The target was an outer membrane beta-barrel protein from Flavobacteriaceae.

Target sequence: MKKLFLAAFAVFAFASVNAQEFKAGVNAGLPIGDAGDFSTFAIAVELGYLFEVSEDFQAGPTVGFNHSFGDSDIIDEDFSWLPIAAAGRFAVSEEFTLGADLGYAIGVAPDGIDSGFYYAPRVQYGVSDALDIVLAYRGISLDGISWSQITLGVEFGL

Starting minibinder sequence: SAPTMLEELKKEFSKKDAKKLQKLFDDMKKKFFDLFIEVAKADGGDFKGVKKAFKKFAKAAVKFFDYIYKKLN

A model of the two together, with the target as the first chain:
Amino acid sequence: MKKLFLAAFAVFAFASVNAQEFKAGVNAGLPIGDAGDFSTFAIAVELGYLFEVSEDFQAGPTVGFNHSFGDSDIIDEDFSWLPIAAAGRFAVSEEFTLGADLGYAIGVAPDGIDSGFYYAPRVQYGVSDALDIVLAYRGISLDGISWSQITLGVEFGL
Amino acid sequence: SAPTMLEELKKEFSKKDAKKLQKLFDDMKKKFFDLFIEVAKADGGDFKGVKKAFKKFAKAAVKFFDYIYKKLN
């Protein structure tokens, strides 16, 4: 198991000699599915370091912070996770990029909240060379439920 | 080759300020990758090391963005 993690790290370190971009994202959205039973609004902030694997494909690690605001009629709690993921981005045209983030959302709040598999398919539209609009589905697979939201936001190079 | 916030700001900053900005960026970048080293070490659902590395990364990110804010005001 540790040999596999070290091999993955060596691949990341090797890939760092290629052209790379830090990307920052700020997103807001609405819960869907099970999350809508307990929350009303969500934000997601994220930072990724993308390597140019080929001319039209980028991949790399991401970290974020996802916060869902609890529905005060149902619960006096907000819900937070730290998603740690691998991102893939495939340019399908000069303006449009399809992507997905796959990883794990570490539970942060409230105390004892479950962690789970994180998945976030997304589409990005380049409004300029420096700025994309991002529409994403952001899901966390928890035991017996799916904590999901649809978000709209922006992504830019750092 | 796309424009980045760092490179655009360095064009507007003095040479001294651009060096400081670059140092803060490099520190944030180091701590970002340190975080993923801790992810690779995590075992059995114990994320204490990952959470500690995230705090260090977040502090570095705040320093980077706060410096930008102060220089633009």

All structures and binding effects described here were computed, and none was measured.

Trial 1 introduced F64Y in the binder's third helix, where Phe64 only grazed the target's C-terminal Leu158. The variant was predicted to bind better than the starting design and became the incumbent. Tyr64 formed a hydrogen bond to the Leu158 backbone, and binder Pro3 gained contact with target Ala130. The added hydroxyl probably gave a loosely engaged ring a polar anchor.

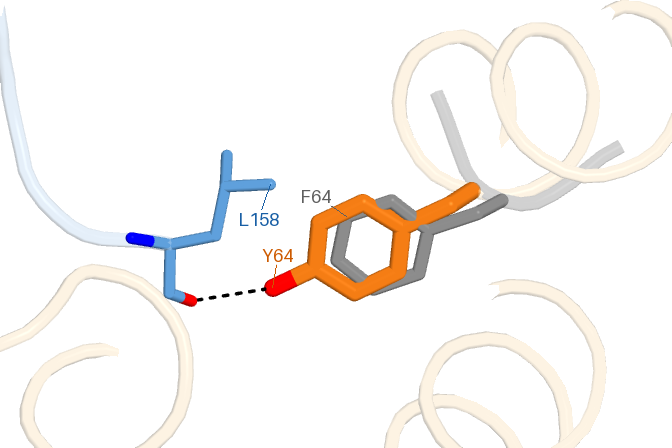
F64Y is shown with target Leu158, with the old side chain in gray, the new one in orange and the target in blue. Only one of the repeated predictions is pictured each time, with dashes for its possible hydrogen bonds; a bond that most other predictions lack is treated as absent in the text.

Trial 2 made F36P in the second helix, where Phe36 covered target Pro61, Thr62, Val63 and Ile84. Carrying this change, the binder was greatly impaired in predicted binding relative to the incumbent. Pro36 merely brushed Pro61, and the hydrogen bond from binder Tyr64 disappeared. Proline removed a broad nonpolar surface and, lacking an amide hydrogen, may also have disturbed the helix.

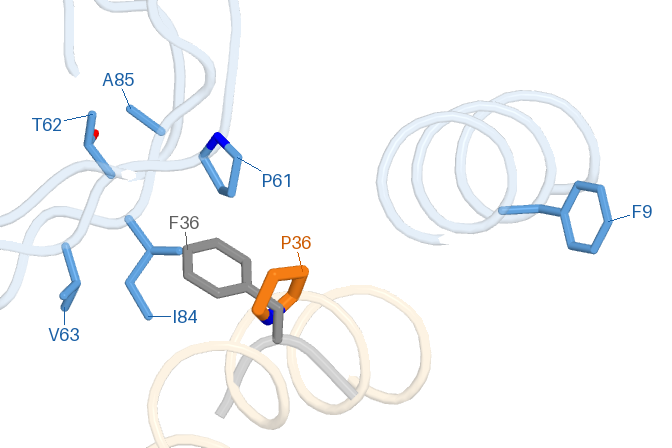
F36P is shown with target Phe9, Pro61, Thr62, Val63, Ile84 and Ala85.

Trial 3 combined M5Y and F65M. Binder Met5, in the first helix, touched target Phe156 and Leu158 and shared a backbone hydrogen bond with Gly157; binder Phe65, in the third, touched Leu158. Following these changes, the complex showed much weaker modelled binding. The pose shifted, Tyr5 lay against target Ala130, Met65 had no lasting contact, and binder Leu6 lost its backbone bond to Leu158. Losing hold of the target's C-terminus was a likely cause, though neither change was isolated.

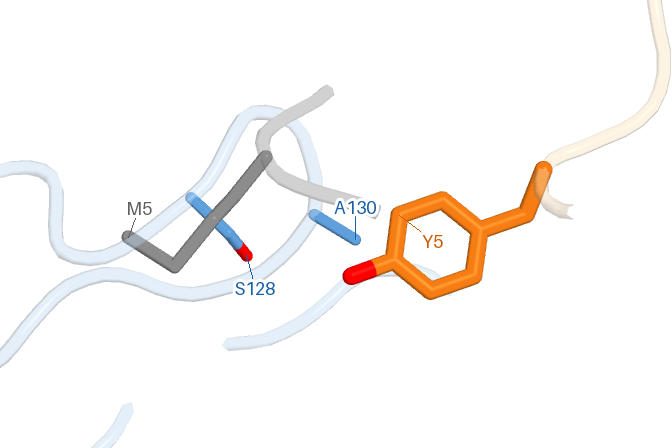
M5Y is shown with target Ser128 and Ala130, with the old binder superposed on the new pose.

Trial 4 tested V39A in the second helix, where Val39 rested against target Ile84. The computed verdict was a loss. Ala39 still reached Ile84, but binder Phe36 lost target Thr62 and Val63, and binder Phe54 also lost Val63. Valine's extra bulk may have helped to seat these nearby rings.

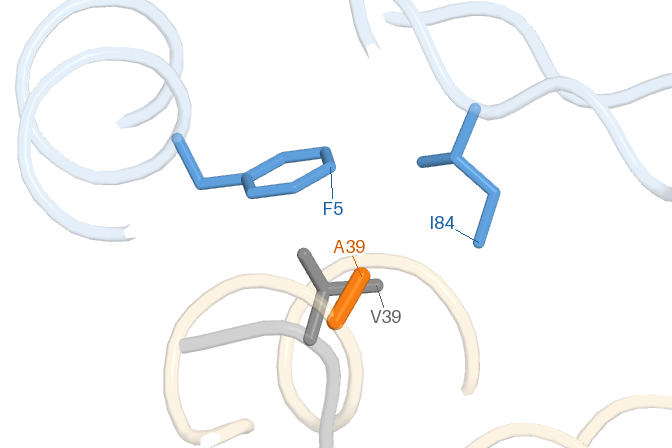
V39A is shown with target Phe5 and Ile84.

Trial 5 introduced F33I in the second helix, where Phe33 lay against target Tyr49. The binder bearing it fell far below the incumbent in predicted binding. No reliable pose emerged, so its contacts could not be read. A shorter, branched side chain may have been a poor substitute for a ring facing tyrosine.

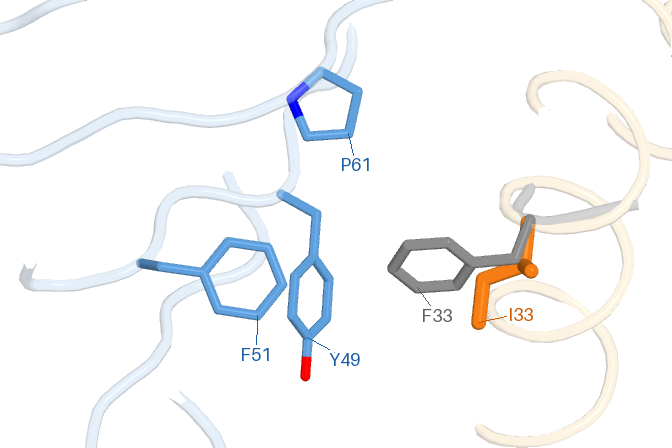
F33I is shown with target Tyr49, Phe51 and Pro61, with the variant superposed on the earlier design's pose.

Trial 6 made F54Y in the third helix, where Phe54 contacted target Val63 and Leu82. The variant was expected to bind about as well as the incumbent and was not kept. Tyr54 retained Leu82 and traded Val63 for a hydrogen bond to the target's Gly64 backbone, while binder Lys51 lost its bond to target Gly107. These effects may have cancelled.

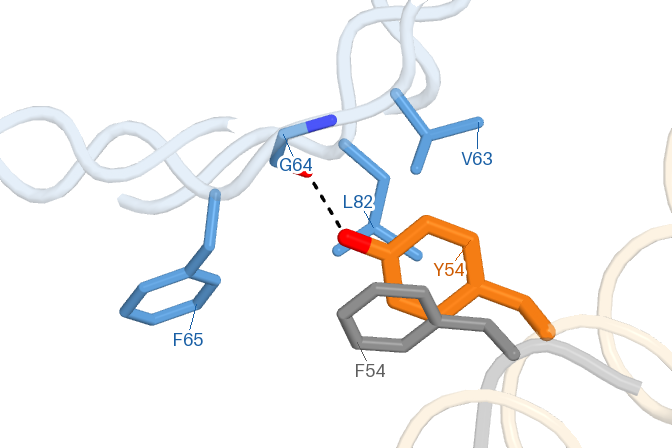
F54Y is shown with target Val63, Gly64, Phe65 and Leu82.

Trial 7 tested F33M, again replacing the binder ring beside target Tyr49. With methionine there, the binder was impaired in predicted binding. Met33 still touched Tyr49, but the distant hydrogen bond from binder Tyr64 was lost. Together with the isoleucine result, this suggested that the site preferred an aromatic face to nonpolar bulk alone.

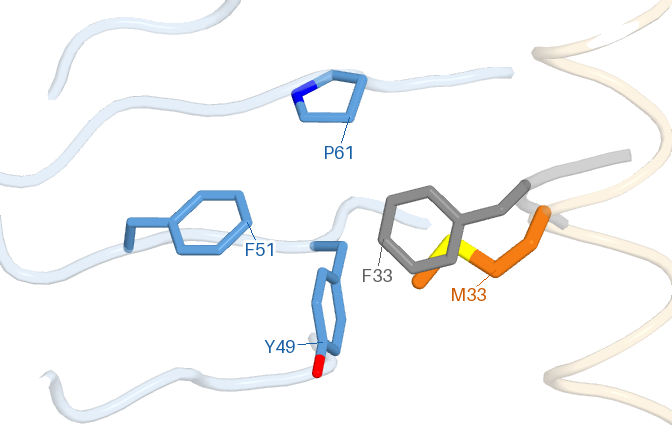
F33M is shown with target Tyr49, Phe51 and Pro61.

Trial 8 introduced P3R in the binder's N-terminal loop, where Pro3 sat against target Asp129 and Ala130. After this change, the complex showed severely impaired computed binding. Arg3 only skimmed those residues and target Ala19, while binder Val50 and Lys51 lost target Ile106 and Gly107, respectively. Compact, rigid proline apparently suited this loop better than a flexible cation, despite the nearby aspartate.

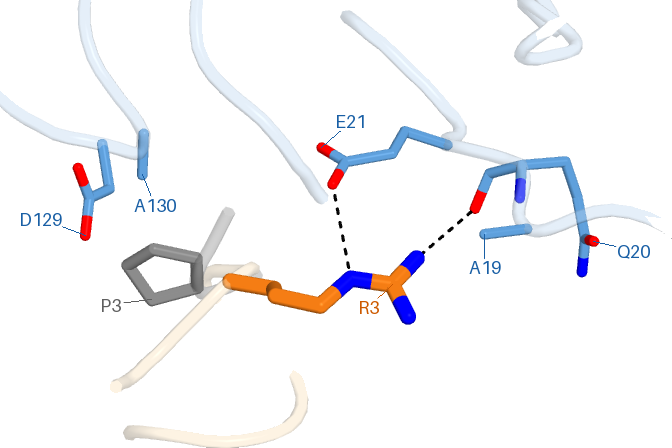
P3R is shown with target Ala19, Gln20, Glu21, Asp129 and Ala130.

Trial 9 paired F36Y with Y64I. Binder Phe36 covered target Pro61 through Val63 and Ile84, and binder Tyr64 was hydrogen-bonded to target Leu158. The predicted verdict was a large loss. The complex could not be modelled with confidence. Isoleucine could not supply the side-chain hydrogen bond, and a hydroxyl at position 36 may have fitted poorly on a largely nonpolar patch, but the two effects were inseparable.

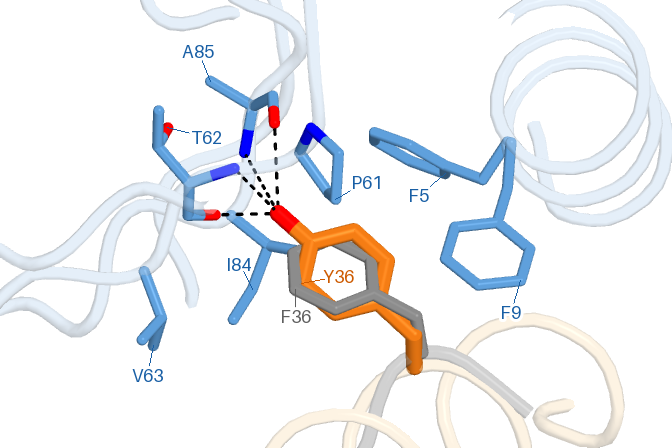
F36Y is shown with target Phe5, Phe9, Pro61, Thr62, Val63, Ile84 and Ala85.

Trial 10 combined L6F in the first helix with K51M in the third. Binder Leu6 bonded backbone to backbone with target Leu158, and binder Lys51 bonded to the target's Gly107 backbone. The variant underperformed the incumbent by a wide predicted margin. Phe6 made only glancing contact with Leu158, Met51 touched target Ile106 as binder Val50 left it, and binder Tyr64 lost its bond. New nonpolar contact apparently did not repay hydrogen bonds lost at both ends of the interface.

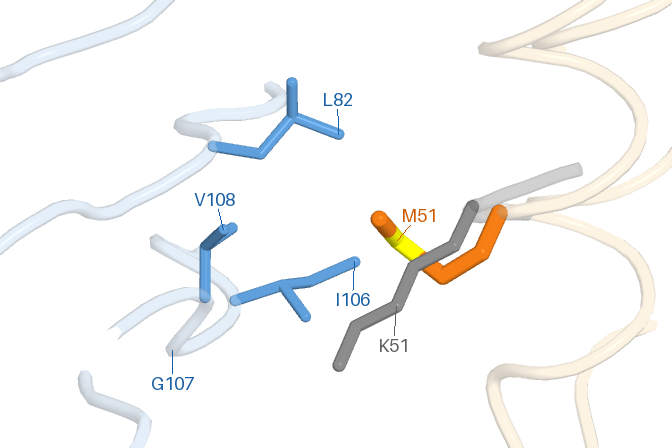
K51M is shown with target Leu82, Ile106, Gly107 and Val108.

Trial 11 made A2V and L6Q. Ala2, in the binder's N-terminal loop, lightly touched target Glu21 and Asp129, while binder Leu6 held its backbone bond to target Leu158. This variant was predicted to bind worse. Val2 remained marginal, Gln6 lost the bond, and binder Pro3 left target Asp129 and Ala130. Leucine may have helped to position this stretch of backbone, although neither of its replacements was tested alone.

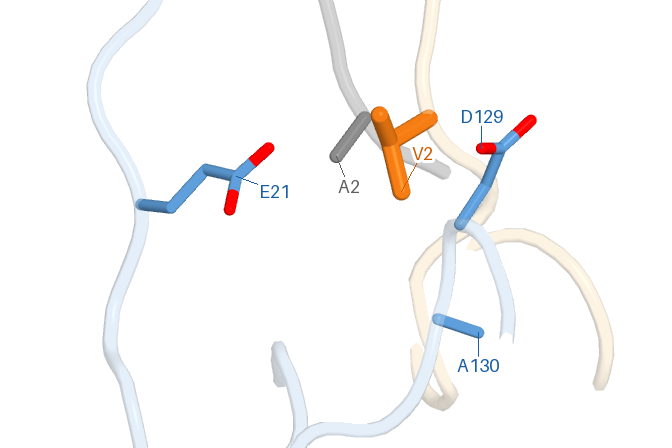
A2V is shown with target Glu21, Asp129 and Ala130.

Trial 12 paired M5L with K29Q. Binder Met5 touched target Phe156 and Leu158 and bonded to Gly157; binder Lys29, in the second helix, touched and hydrogen-bonded to target Tyr49. Carrying both, the binder was improved in predicted binding and became the incumbent. Leu5 kept the Gly157 bond and Leu158 contact but not Phe156, and Gln29 touched Tyr49 without a hydrogen bond. The contacts did not explain the gain, and neither change could be credited individually.

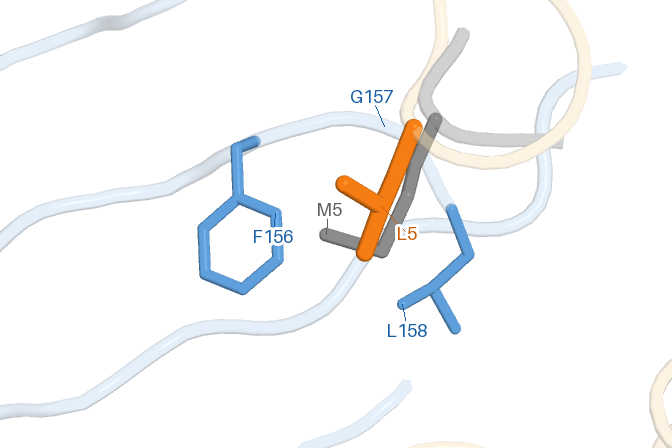
M5L is shown with target Phe156, Gly157 and Leu158.

Trial 13 combined V39I and A42I. Binder Val39 contacted target Ile84, and Ala42, in the loop after the second helix, grazed target Lys2. Following these changes, the complex showed greatly impaired modelled binding. Ile39 still met Ile84, whereas Ile42 had no persistent partner. The contacts offered little explanation; crowding at position 39 or a branched residue straining the turn were both possible.

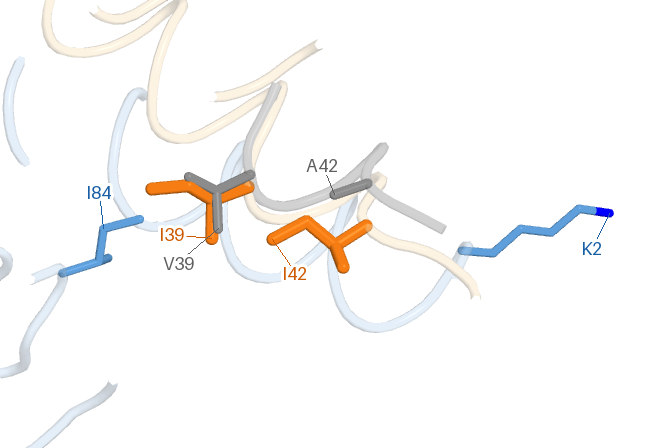
V39I and A42I are shown with target Lys2 and Ile84.

Trial 14 made D43E and F54E. Binder Asp43, in the same loop, brushed target Lys2, and binder Phe54 contacted target Val63 and Leu82. The computed verdict was a heavy loss. Glu43 made no stable contact, Glu54 kept only Leu82, and binder Val50 and Lys51 detached from target Ile106 and Gly107. A charge on this nonpolar patch, which had tolerated tyrosine, was the likelier cause, though it was not isolated.

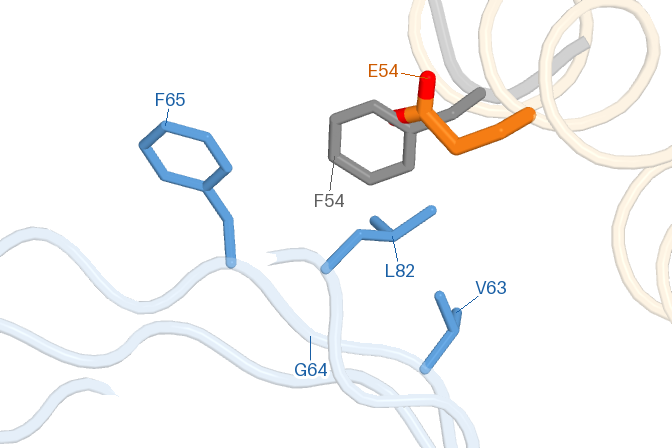
F54E is shown with target Val63, Gly64, Phe65 and Leu82.

Trial 15 introduced F57M in the third helix, where Phe57 lay against target Leu47 and Val63. The binder bearing it far outperformed the incumbent in predicted binding and replaced it. Met57 kept both partners, and binder Gln29 gained target Phe22. The contacts changed little for so large an effect, but flexible methionine may have fitted these aliphatic residues better than a rigid ring.

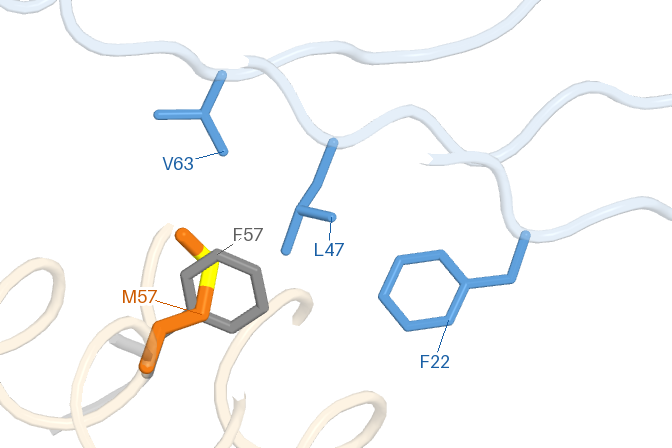
F57M is shown with target Phe22, Leu47 and Val63.

Trial 16 tested A42Y at a binder loop position that had no consistent target contact in the incumbent. The variant was expected to bind about equally well and was not retained. Tyr42 likewise found no lasting partner, which probably explained why its extra bulk mattered little.

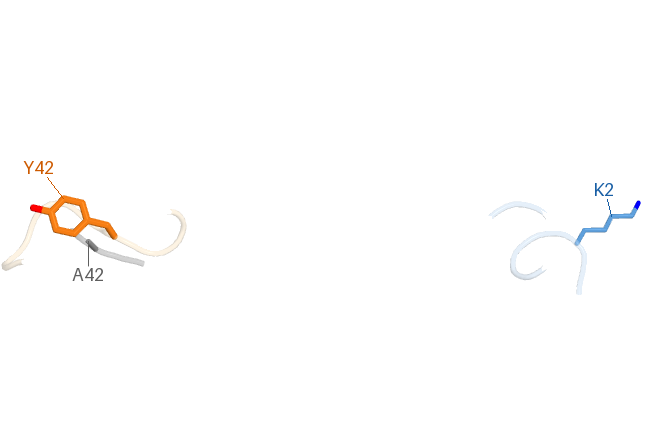
A42Y is shown with target Lys2.

Trial 17 made F25I in the second helix, where Phe25 bridged target Phe22 and Leu158. With this change, the binder was impaired in computed binding. Ile25 reached only Leu158, and although some contacts formed elsewhere, binder Leu5 lost its contact with Leu158 and binder Leu6 its backbone bond. The larger ring probably helped to organize packing around the target's C-terminus.

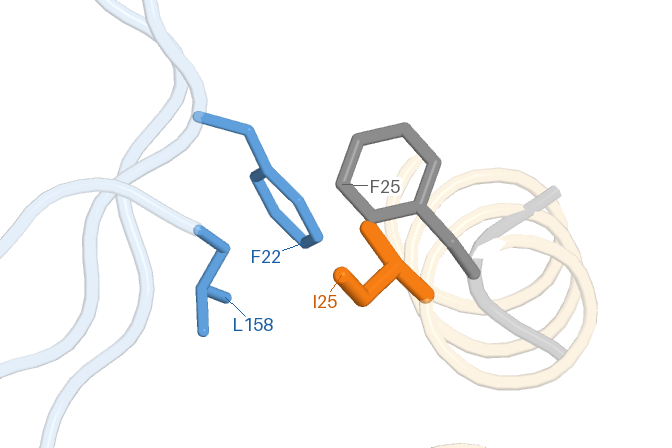
F25I is shown with target Phe22 and Leu158.

Trial 18 introduced K41Y at the end of the second helix, where Lys41 did not regularly engage the target. Afterwards, the complex showed essentially unchanged predicted binding, and the incumbent stayed. Tyr41 formed a hydrogen bond to target Lys2 through its backbone, a peripheral link that apparently added little.

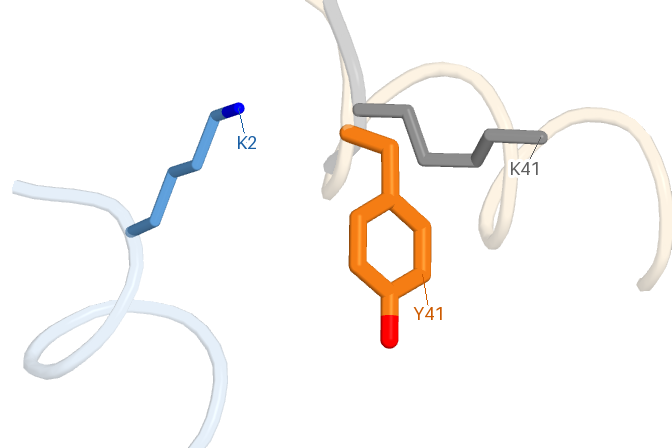
K41Y is shown with target Lys2.

Trial 19 combined F25L with M57F. Binder Phe25 touched target Phe22 and Leu158, and binder Met57 touched target Leu47 and Val63. The predicted verdict was a large loss. Both new residues kept those partners, but binder Phe32 lost Leu47. Reversing the favorable change of trial 15 probably accounted for much of the decline, possibly by crowding Leu47; the share due to Leu25 was unresolved.

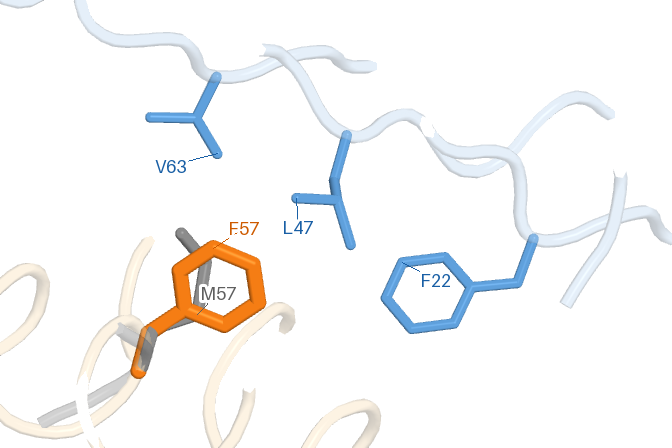
M57F is shown with target Phe22, Leu47 and Val63.

The best design overall was that of trial 15, carrying M5L, K29Q, F57M and F64Y. It had a confidently modelled interface and was predicted to bind far better than the starting design.

Final sequence: SAPTLLEELKKEFSKKDAKKLQKLFDDMQKKFFDLFIEVAKADGGDFKGVKKAFKKMAKAAVKYFDYIYKKLN

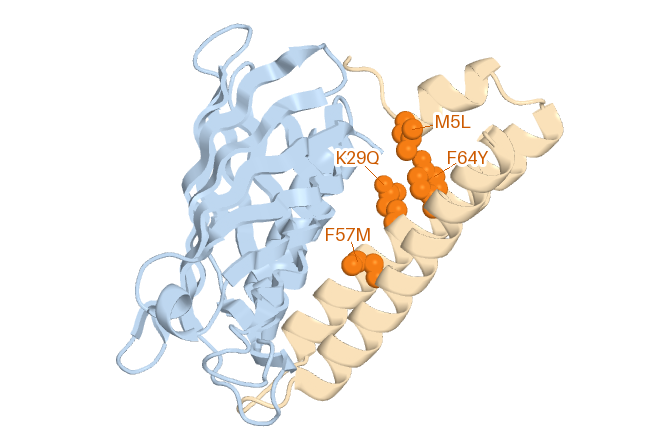
The whole final complex is shown with the target in pale blue, the binder in pale orange and side chains differing from the start as orange spheres.

The predictions favored a largely nonpolar binder face laid across the barrel's strands. Phenylalanine was preferred at binder position 25 against target Phe22 and Leu158, at 33 against Tyr49, and at 36 over Pro61 through Val63 and Ile84. Binder Phe32, central to this face, and Phe47, against target Tyr104 and Ile106, were never varied. Position 54 accepted phenylalanine or tyrosine beside target Leu82, valine did best at 39 beside Ile84, and methionine was strongly favored over phenylalanine at 57 against Leu47 and Val63.

At the margins, the favored design anchored the target's C-terminal Gly157 and Leu158 through the backbones of binder Leu5 and Leu6 and the side chain of Tyr64. It also kept binder Pro3 against target Asp129 and Ala130, and binder Lys51 bonded to target Gly107. The predictions argued against proline at binder position 36, arginine at 3, aliphatic replacements at 25 or 33, alanine at 39 and, less certainly, a charge at 54. Adding tyrosine at peripheral positions 41 or 42 brought no predicted benefit.